Fitting an antibody to a stress-response A/B barrel protein

The surface this antibody covers is a mostly helical patch on a bacterial stress-response A/B barrel domain-containing protein. Valines and a proline offer nonpolar places to rest against, while asparagines, histidines and lysines offer hydrogen bonds and charge. The binder is an Fv, the paired variable domains of a heavy chain and a light chain.

The target sequence: MIKHIVAWKLKEENKKENALKIKVALEDLKDFIPEIKHIEVGINLNNTSAAMDVVLYSEFDNMNDLNSYQVNPHHVKTSNFVKSVVTERKVVDYEV

The starting antibody: VH: QITLKESGPTLVKPTQTLTLTCTFSGFPLSEPELGISWIRQPPGKALEWLASIYANDVKKYNPSLKSRLTVTKDTSKNQVVLTMTNMDPVDTATYYCARLDRGAFDYWGQGTLVTVSS VL: DIQMTQSPSSLSTSVGDRVTITCRASQDDVAYVAWYQQKPGKAPKLLIYDFDNLQSGVASRFSGSGSGTDFTFTISSLQPEDVATYFCQQWSLKGITFGQGTKLEIK

Modelled complex:
């Protein structure tokens, strides 16, 4: 089981609206991308200097499935939107 | 300046295996969604997508040709290689490599005509 | 596999005319549509990507529109240099396919 965790910091313009758009767009991918075993997007509640704004938690059976998810046309479209509204991206991929 | 160039044989006999190399420059193949694809065009006919390979090494193939196609890459040489088995005269076409970005082919090689004949 | 049915197959019209070319997808799960120009002996040139975005360096008389299964490419005022074959292309979970092409000529 592969865990794919991504955290973003958003641009200040339309931050609240864009966080919700990211959540809806990413969570909707479960309907199109069979490799996704679990997907969840969280919006940060606690405004500290170390805080990120939005987090993706996702699960895949193996690395091949994660890599296939990343190039799926539906994910590519969502990823391009996310890139347009964020200033920072951090990723951890690990196996359990 | 982004460039792609196809190289390989221009004449192949029926049943032989075609191997084509795409050499690209002017961009890194480092974003996972960025791909290099092979597309062919028989003389006077429509474009046909053959295969794509992405920076993260995912490979996608035209389902009607999948059993005959293999695509690989060598990132140290900026090369992508297409292998197509059991060539037939109907496979005579210009073979292009192109960069796949945001769902479209934004840069193309000049193409190489491959003739399959006895 | 999603087929792209392009029409008309050929078109002959006058400089300054508005040109419209259509593509219909056999299924409605298309994620991207692009349009290309191809001149004899040359590789295709990308004009429109992601349904309606003009590629950098492409003249503003070219445009794209549509959604679902019906997509339209328009040249607002035909120029002599626009004589070419035009292709649509889709990308979906089922792969990448091209339209059969439209050969555009000037009367």
């Amino acid at each position: 089981m592969i865990k794919h965790i991504v955290a973003w910091k958003l641009k200040e313009e339309n931050k609240k609206e864009n966080a919700l758009k990211i959540k809806v767009a990413l969570e909707d991918l479960k309907d199109f991308i069979p490799e996704i075993k679990h997907i969840e997007v969280g919006i940060n509640l606690n405004n500290t200097s170390a805080a990120m704004d939005v987090v993706l938690y996702s699960e895949f059976d193996n690395m091949n499935d994660l890599n296939s998810y990343q190039v799926n046309p539906h994910h590519v479209k969502t990823s391009n939107f996310v890139k347009s509204v964020v200033t920072e991206r951090k990723v951890v991929d690990y196996e359990v | 300046q982004i460039t792609l160039k196809e190289s390989g044989p221009t004449l192949v006999k029926p049943t032989q295996t075609l191997t084509l190399t795409c050499t690209f420059s002017g961009f890194p193949l480092s974003e996972p969604e960025l791909g290099i694809s092979w597309i062919r065009q028989p003389p006077g006919k429509a474009l046909e997508w053959l295969a794509s390979i992405y920076a993260n090494d995912v490979k996608k193939y035209n389902p009607s040709l999948k059993s005959r196609l293999t695509v690989t890459k060598d990132t140290s040489k900026n090369q992508v290689v297409l292998t197509m088995t059991n060539m037939d005269p109907v496979d005579t076409a210009t073979y292009y490599c192109a960069r796949l970005d945001r769902g479209a082919f934004d840069y193309w090689g000049q193409g190489t005509l491959v003739t399959v004949s006895s | 596999d999603i087929q792209m049915t392009q029409s008309p197959s050929s078109l002959s019209t006058s400089v300054g005319d508005r040109v419209t070319i259509t593509c219909r997808a056999s299924q409605d799960d298309v994620a991207y549509v692009a349009w290309y120009q191809q001149k004899p002996g040359k590789a295709p040139k990308l004009l429109i990507y992601d349904f309606d975005n003009l590629q950098s360096g492409v003249a503003s008389r070219f445009s794209g529109s549509g959604s679902g299964t019906d997509f339209t490419f328009t040249i607002s005022s035909l120029q002599p240099e626009d004589v070419a074959t035009y292709f649509c292309q889709q990308w979906s979970l089922k792969g990448i396919t091209f339209g059969q092409g439209t050969k555009l000529e000037i009367k």

All structures and binding effects here are model predictions, not experimental findings. Numbering runs sequentially along each chain and follows no antibody scheme. Antibody residues are labelled heavy-chain or light-chain, and the rest belong to the target.

At the start, heavy-chain Y54, N56 and V58 gather around the target's N67 and V71, while heavy-chain E31 and E33 form salt bridges with K83. Light-chain A31, Y32 and W91 cover P73, V76 and K77, and light-chain D50 pairs with the charge of K77. Each candidate is made from, and compared with, the best design so far, called the parent.

The first candidate carries A to P at light-chain position 31, and its predicted binding is stronger than the parent's. The alanine, in CDR-L1, rests on P73 and hydrogen-bonds through its backbone to K77. Proline keeps both contacts and also reaches H74. Its ring adds nonpolar surface and restricts the backbone, and either property could help the loop sit against the helix. This candidate becomes the parent.

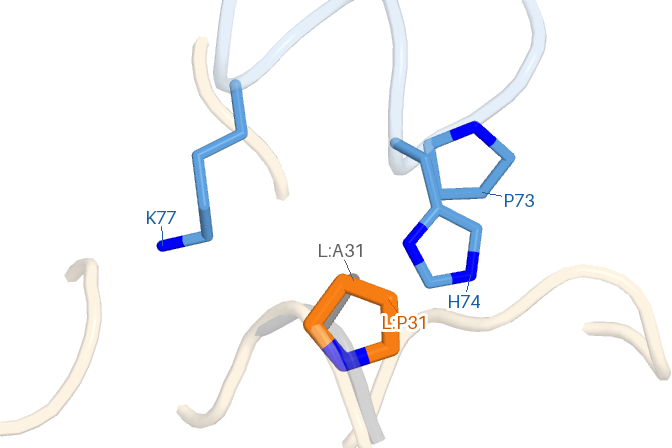
A to P at light-chain position 31, with the old side chain in gray, the new one in orange and target residues P73, H74 and K77 in blue. These views use one predicted model apiece and draw its polar contacts as dashes; the text goes by what most predictions agree on, which may be fewer bonds.

Following N to T at heavy-chain position 56, predicted binding is reduced. This CDR-H2 asparagine lies against N67 and hydrogen-bonds to its backbone. Threonine keeps the touch but loses the bond, perhaps because its hydroxyl cannot reach as far as the amide. Elsewhere, heavy-chain E33 gains a hydrogen bond to H75 and heavy-chain E31 loses its salt bridge with K83, so the cost may not be entirely local. The asparagine stays.

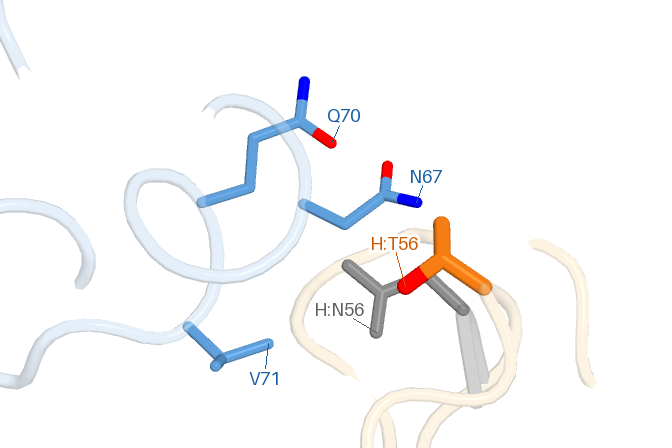
N to T at heavy-chain position 56, beside target residues N67, Q70 and V71.

A candidate combining K to H at heavy-chain position 60 with R to E at heavy-chain position 102 is classed as neutral for predicted affinity. In CDR-H2, the lysine has no consistent partner on the target, and histidine only grazes V71. In CDR-H3, glutamate settles against N80, which arginine merely brushes. That closer contact brings no net gain in this pairing, and neither edit is kept.

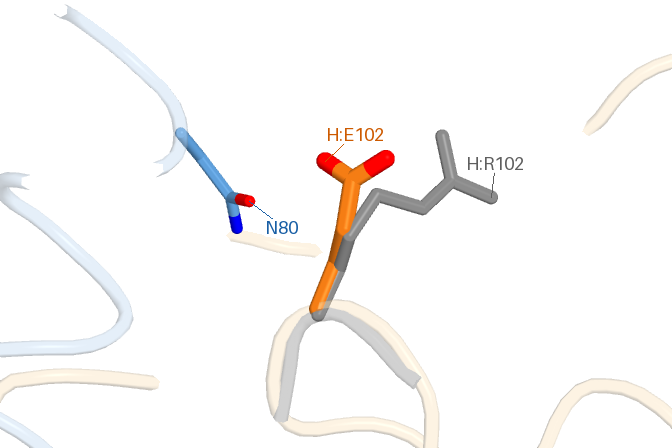
R to E at heavy-chain position 102, next to the target's N80.

Pairing N to E at heavy-chain position 56 with Y to W at light-chain position 32 leaves the modelled hold on the target about as it was. Glutamate still touches N67 but gives up the bond to its backbone. In CDR-L1, tyrosine lies on V76 and K77 and hydrogen-bonds to N80 and the K77 backbone. The larger tryptophan spreads over P73, V76, K77 and N80 and bonds to the P73 backbone instead. A gain may cancel a loss, or both edits may matter little. The parent is unchanged.

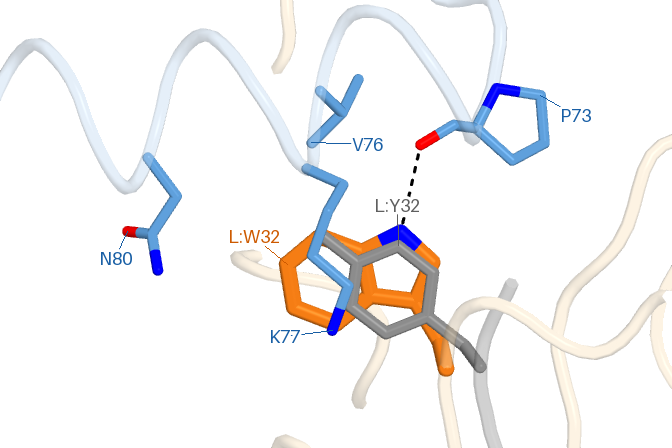
Y to W at light-chain position 32, with target residues P73, V76, K77 and N80.

After V to G at heavy-chain position 58, the computed affinity is much lower. This CDR-H2 valine nestles against both N67 and V71, whereas glycine, with no side chain, manages only a faint touch on N67. Heavy-chain N56 picks up hydrogen bonds to N67 and Q70, but they do not rescue the candidate. Lost nonpolar packing is the likely cause, possibly along with a floppier loop. The valine is retained.

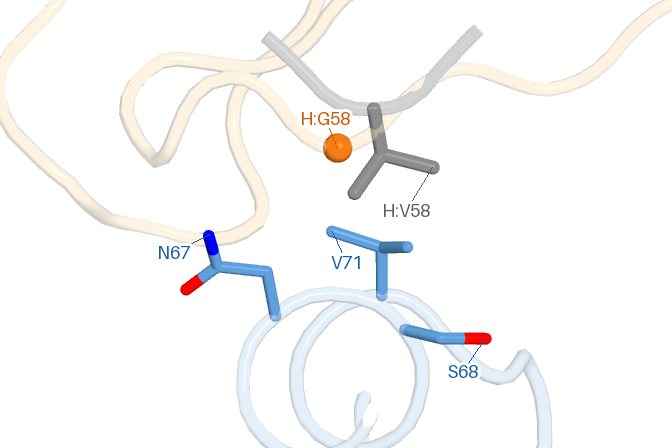
V to G at heavy-chain position 58, near target residues N67, S68 and V71.

The next candidate carries Y to R at heavy-chain position 54 and Y to F at light-chain position 32, and its predicted binding is weaker than the parent's. Arginine still meets V71, but puts a charged group where an aromatic ring lay against that valine. Phenylalanine covers P73, V76 and K77 but, lacking a hydroxyl, loses the bonds to N80 and the K77 backbone. Meanwhile heavy-chain E33 bonds to H75, light-chain L93 meets P73 and light-chain P31 leaves H74. Either edit could be responsible, and both are dropped.

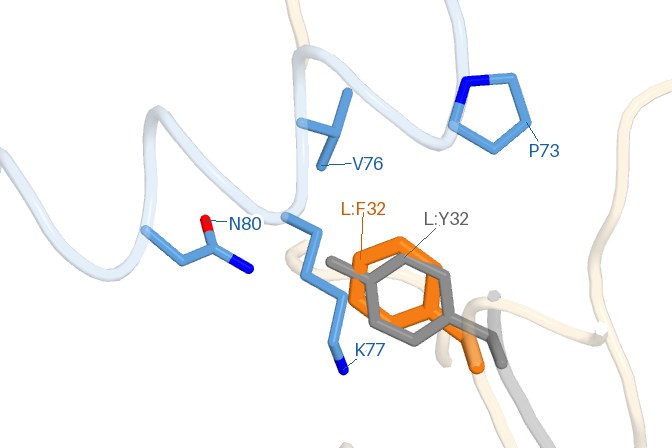
Y to F at light-chain position 32, facing target residues P73, V76, K77 and N80.

Following R to K at heavy-chain position 102 and L to D at light-chain position 93, predicted binding is enhanced. Lysine, like arginine, only brushes N80. In CDR-L3, leucine skims N72 and P73, and aspartate extends that faint contact to the target's F32 and H74. A small polar residue may suit this edge of the interface, but the contacts do not really explain the gain, and neither edit can be credited alone. Both pass into the new parent.

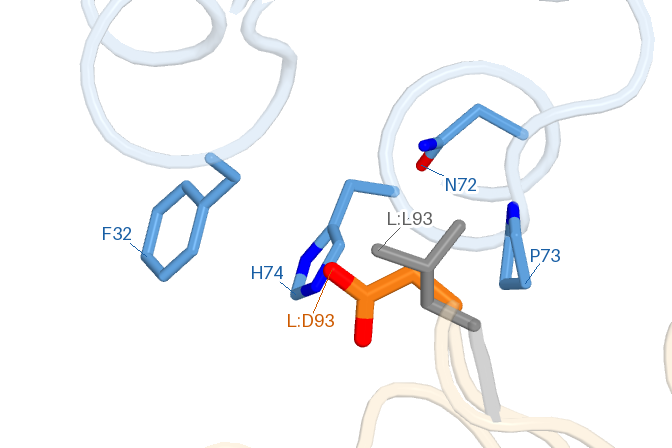
L to D at light-chain position 93, with target residues F32, N72, P73 and H74.

The edit P to Y at heavy-chain position 32 is predicted to be affinity-neutral. The CDR-H1 proline sits at the fringe of Q70 and V71, and the longer tyrosine makes fuller contact with Q70. Leaning on a flexible polar side chain may simply be worth little. The parent keeps its proline.

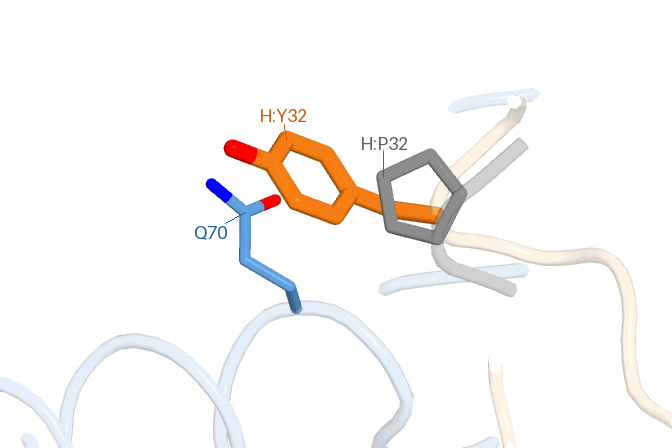
P to Y at heavy-chain position 32, beside the target's Q70.

Combining F to W at light-chain position 51 with D to W at light-chain position 93 leaves the modelled hold looser. The CDR-L2 tryptophan hardly reaches K77, just like the phenylalanine before it. The CDR-L3 tryptophan skims N72, P73 and H74 and no longer approaches the target's F32. The extra bulk thus finds no firm contact, though such faint changes do not show which edit causes the loss. Neither is carried forward.

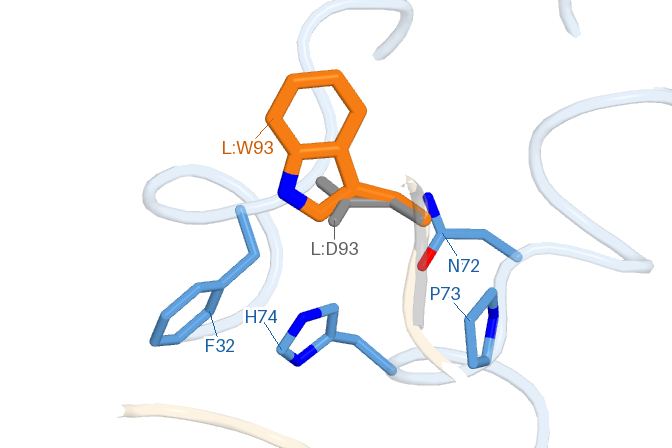
D to W at light-chain position 93, near target residues F32, N72, P73 and H74.

After Y to D at heavy-chain position 54, the expected affinity is far lower. Aspartate still touches V71, but a carboxylate is costly to strip of water and a valine offers it nothing in return. The rest of CDR-H2 suffers too: heavy-chain N56 loses its bond to the N67 backbone, and heavy-chain K60 loses a hydrogen bond that it makes to S68 in the current parent. The tyrosine probably both covers V71 and supports the loop, and it stays.

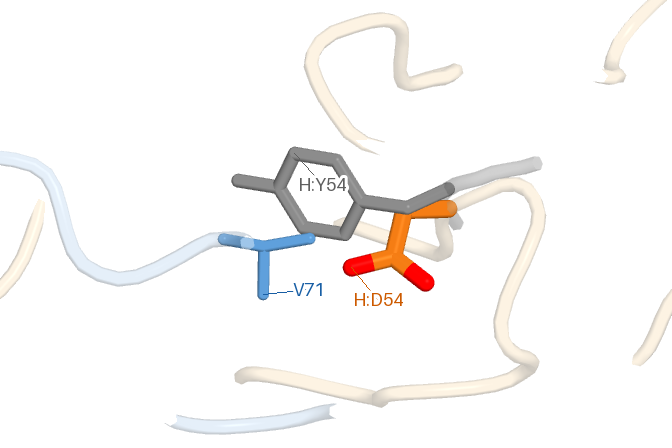
Y to D at heavy-chain position 54, against the target's V71.

With W to Y at light-chain position 91, the candidate's predicted binding is on par with the parent's. This CDR-L3 tryptophan spans P73 and V76, while tyrosine keeps P73 and hydrogen-bonds to the V71 backbone. Heavy-chain P32, E33 and K102 gain contacts with Q70, S79 and N80, respectively. In exchange, the bonds from heavy-chain K60 to S68 and light-chain P31 to K77 go, and light-chain Y32 leaves V76. It looks like an even trade, and the tryptophan remains.

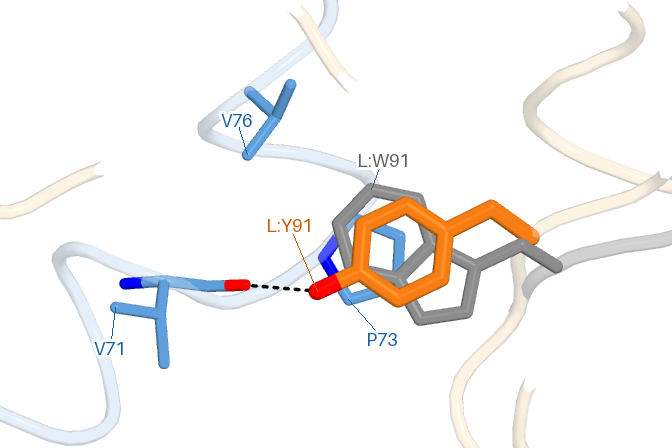
W to Y at light-chain position 91, with target residues V71, P73 and V76.

Following K to T at heavy-chain position 102, computed binding is reduced. Threonine presses on V76 and N80, making more contact than lysine's light touch on N80, but light-chain Y32 loses its hydrogen bond to that same asparagine. One reading is that the branched side chain disturbs a neighbor's more valuable interaction. The lysine is kept.

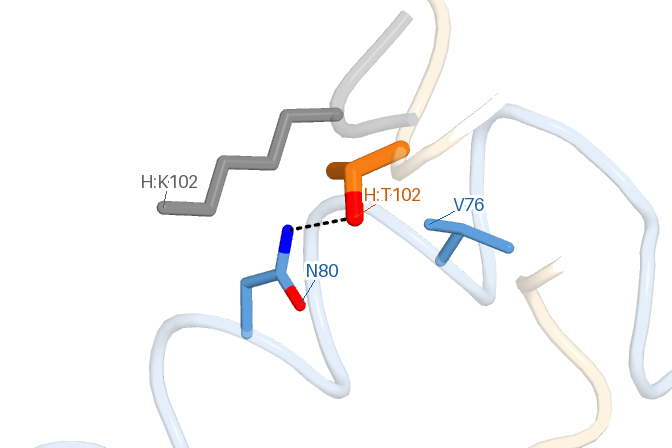
K to T at heavy-chain position 102, beside target residues V76 and N80.

The candidate with D to M at light-chain position 93 is classed as neutral in the predictions. Methionine lies against the target's P34, N72 and H74, replacing aspartate's glancing contacts, while the bond from heavy-chain K60 to S68 disappears. A negative charge therefore seems dispensable here, perhaps because a flexible side chain can compensate through packing. The parent keeps its aspartate.

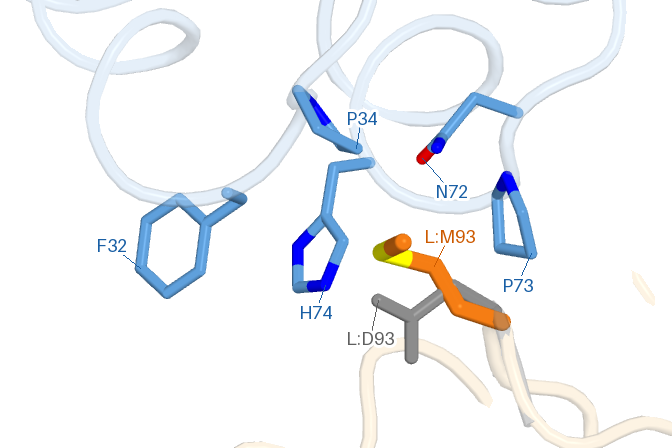
D to M at light-chain position 93, among target residues F32, P34, N72, P73 and H74.

Changing P to F at light-chain position 31 leaves the predicted hold much looser. Phenylalanine still covers P73 and H74, but the backbone hydrogen bond to K77 is gone. Heavy-chain P32 gains Q70 and heavy-chain E33 bonds to S79, while heavy-chain K60 loses S68. Since alanine also does less well than proline despite having the K77 bond, proline's compact shape and constrained backbone probably matter more than that bond. The edit is discarded.

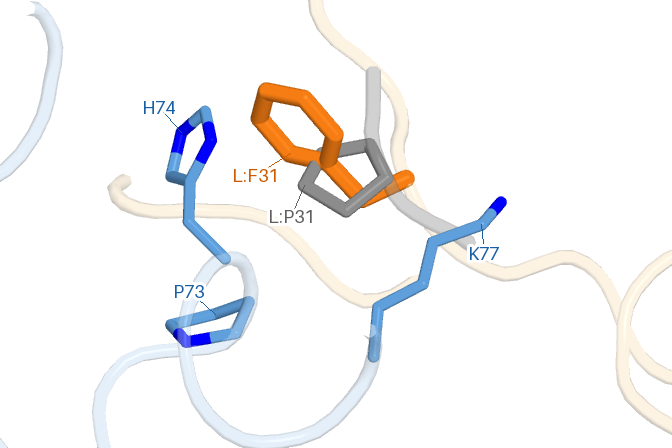
P to F at light-chain position 31, with target residues P73, H74 and K77.

After W to F at light-chain position 91 and D to L at light-chain position 93, the modelled affinity is lower. Phenylalanine holds on to P73 but falls short of V76, and it cannot make the hydrogen bond that tyrosine offered there. Leucine rests on P73 in place of aspartate's wider, lighter contacts. Heavy-chain P32 again gains Q70, and heavy-chain K60 again loses S68. The smaller ring, the return to leucine or both could explain the drop, and the parent stands.

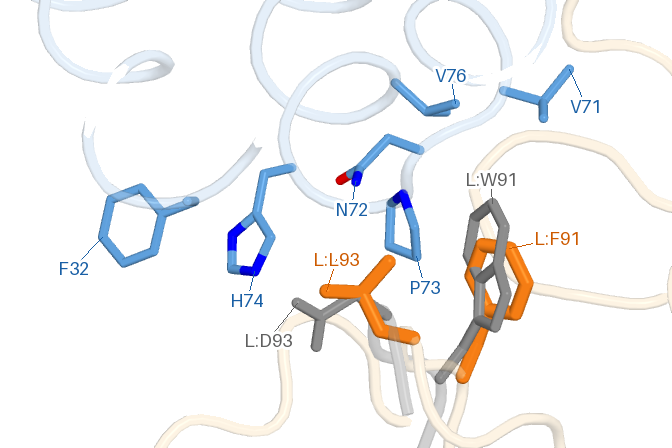
W to F at light-chain position 91 and D to L at light-chain position 93, with target residues F32, V71, N72, P73, H74 and V76.

The next candidate carries Y to H at light-chain position 32, and its predicted binding is stronger than the parent's. Histidine stays against V76 and K77, adds P73, and swaps tyrosine's hydrogen bonds for a bond to the P73 backbone. Heavy-chain P32 meets Q70, and heavy-chain E33 bonds to H75 and S79. The gain comes despite losing the bonds from heavy-chain K60 to S68 and light-chain P31 to K77, along with the salt bridge from light-chain D50 to K77. Tryptophan also reached the P73 backbone, in a pairing that only tied, so histidine's smaller ring may help by letting both chains settle differently. This candidate becomes the parent.

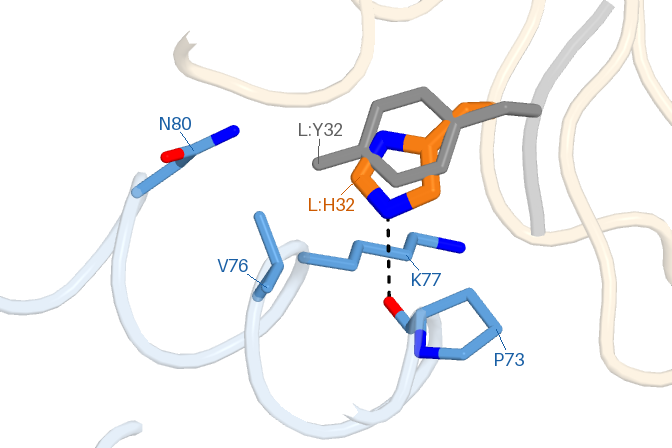
Y to H at light-chain position 32, beside target residues P73, V76, K77 and N80.

Following K to E at heavy-chain position 102 and H to F at light-chain position 32, predicted binding is reduced. In this parent the lysine lies against N80 and bonds to it through its own backbone, and glutamate keeps only the packing. Phenylalanine covers the same residues as histidine but cannot bond to the P73 backbone. Light-chain P31 and D50 regain their polar links to K77 while losing, respectively, packing on K77 and a bond to N80, and heavy-chain E33 lets go of H75. Lost hydrogen bonds are a plausible cause, though the edits cannot be separated. Neither is kept.

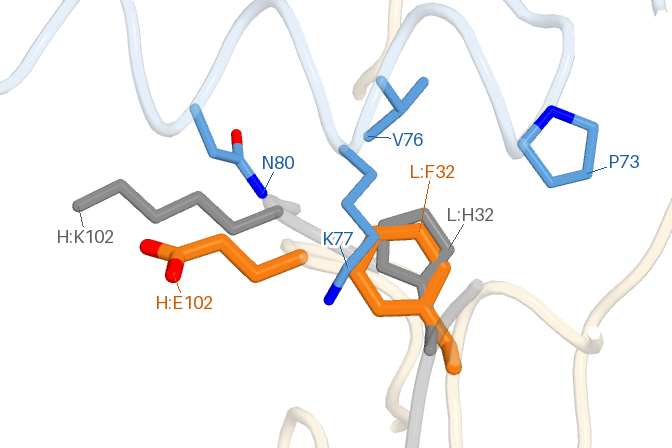
K to E at heavy-chain position 102 and H to F at light-chain position 32, with target residues P73, V76, K77 and N80.

The best design overall carries A to P at light-chain position 31, Y to H at light-chain position 32, L to D at light-chain position 93 and R to K at heavy-chain position 102. It is predicted to bind far better than the starting antibody, and its interface is modelled with confidence.

Its sequence: VH: QITLKESGPTLVKPTQTLTLTCTFSGFPLSEPELGISWIRQPPGKALEWLASIYANDVKKYNPSLKSRLTVTKDTSKNQVVLTMTNMDPVDTATYYCARLDKGAFDYWGQGTLVTVSS VL: DIQMTQSPSSLSTSVGDRVTITCRASQDDVPHVAWYQQKPGKAPKLLIYDFDNLQSGVASRFSGSGSGTDFTFTISSLQPEDVATYFCQQWSDKGITFGQGTKLEIK

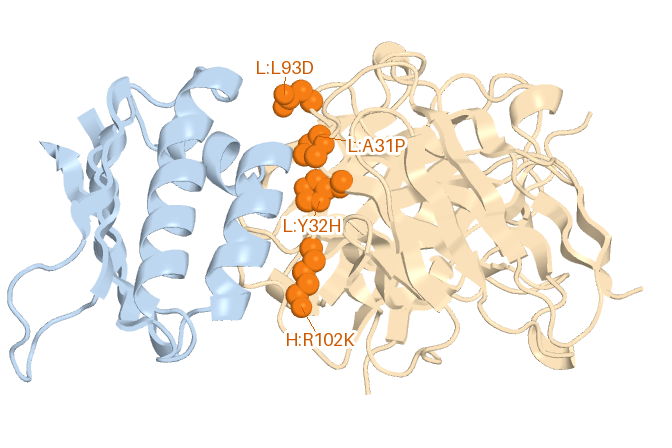
The whole final complex, with the target in pale blue, the antibody in pale orange and the side chains that differ from the start as orange spheres.

What the predictions favor on this target is close cover for V71, P73 and V76, with hydrogen bonds around them. On the heavy chain, that means an aromatic ring at position 54 and a nonpolar side chain such as valine at 58 over V71, plus an asparagine at 56 to reach the N67 backbone. Heavy-chain E33, never edited, links H75, S79 and K83, and lysine is preferred to threonine at heavy-chain position 102, beside N80.

On the light chain, the predictions favor proline at position 31, a small hydrogen-bonding ring at 32, and tryptophan or tyrosine at 91, all around P73. Light-chain position 93 accepts methionine or aspartate, the latter bonding to N72 and H74 in the best design. The clearest things to avoid are aspartate at heavy-chain position 54, glycine at heavy-chain position 58 and a bulky aromatic at light-chain position 31. Extra contact at the rim is, by itself, no reliable route to better predicted binding.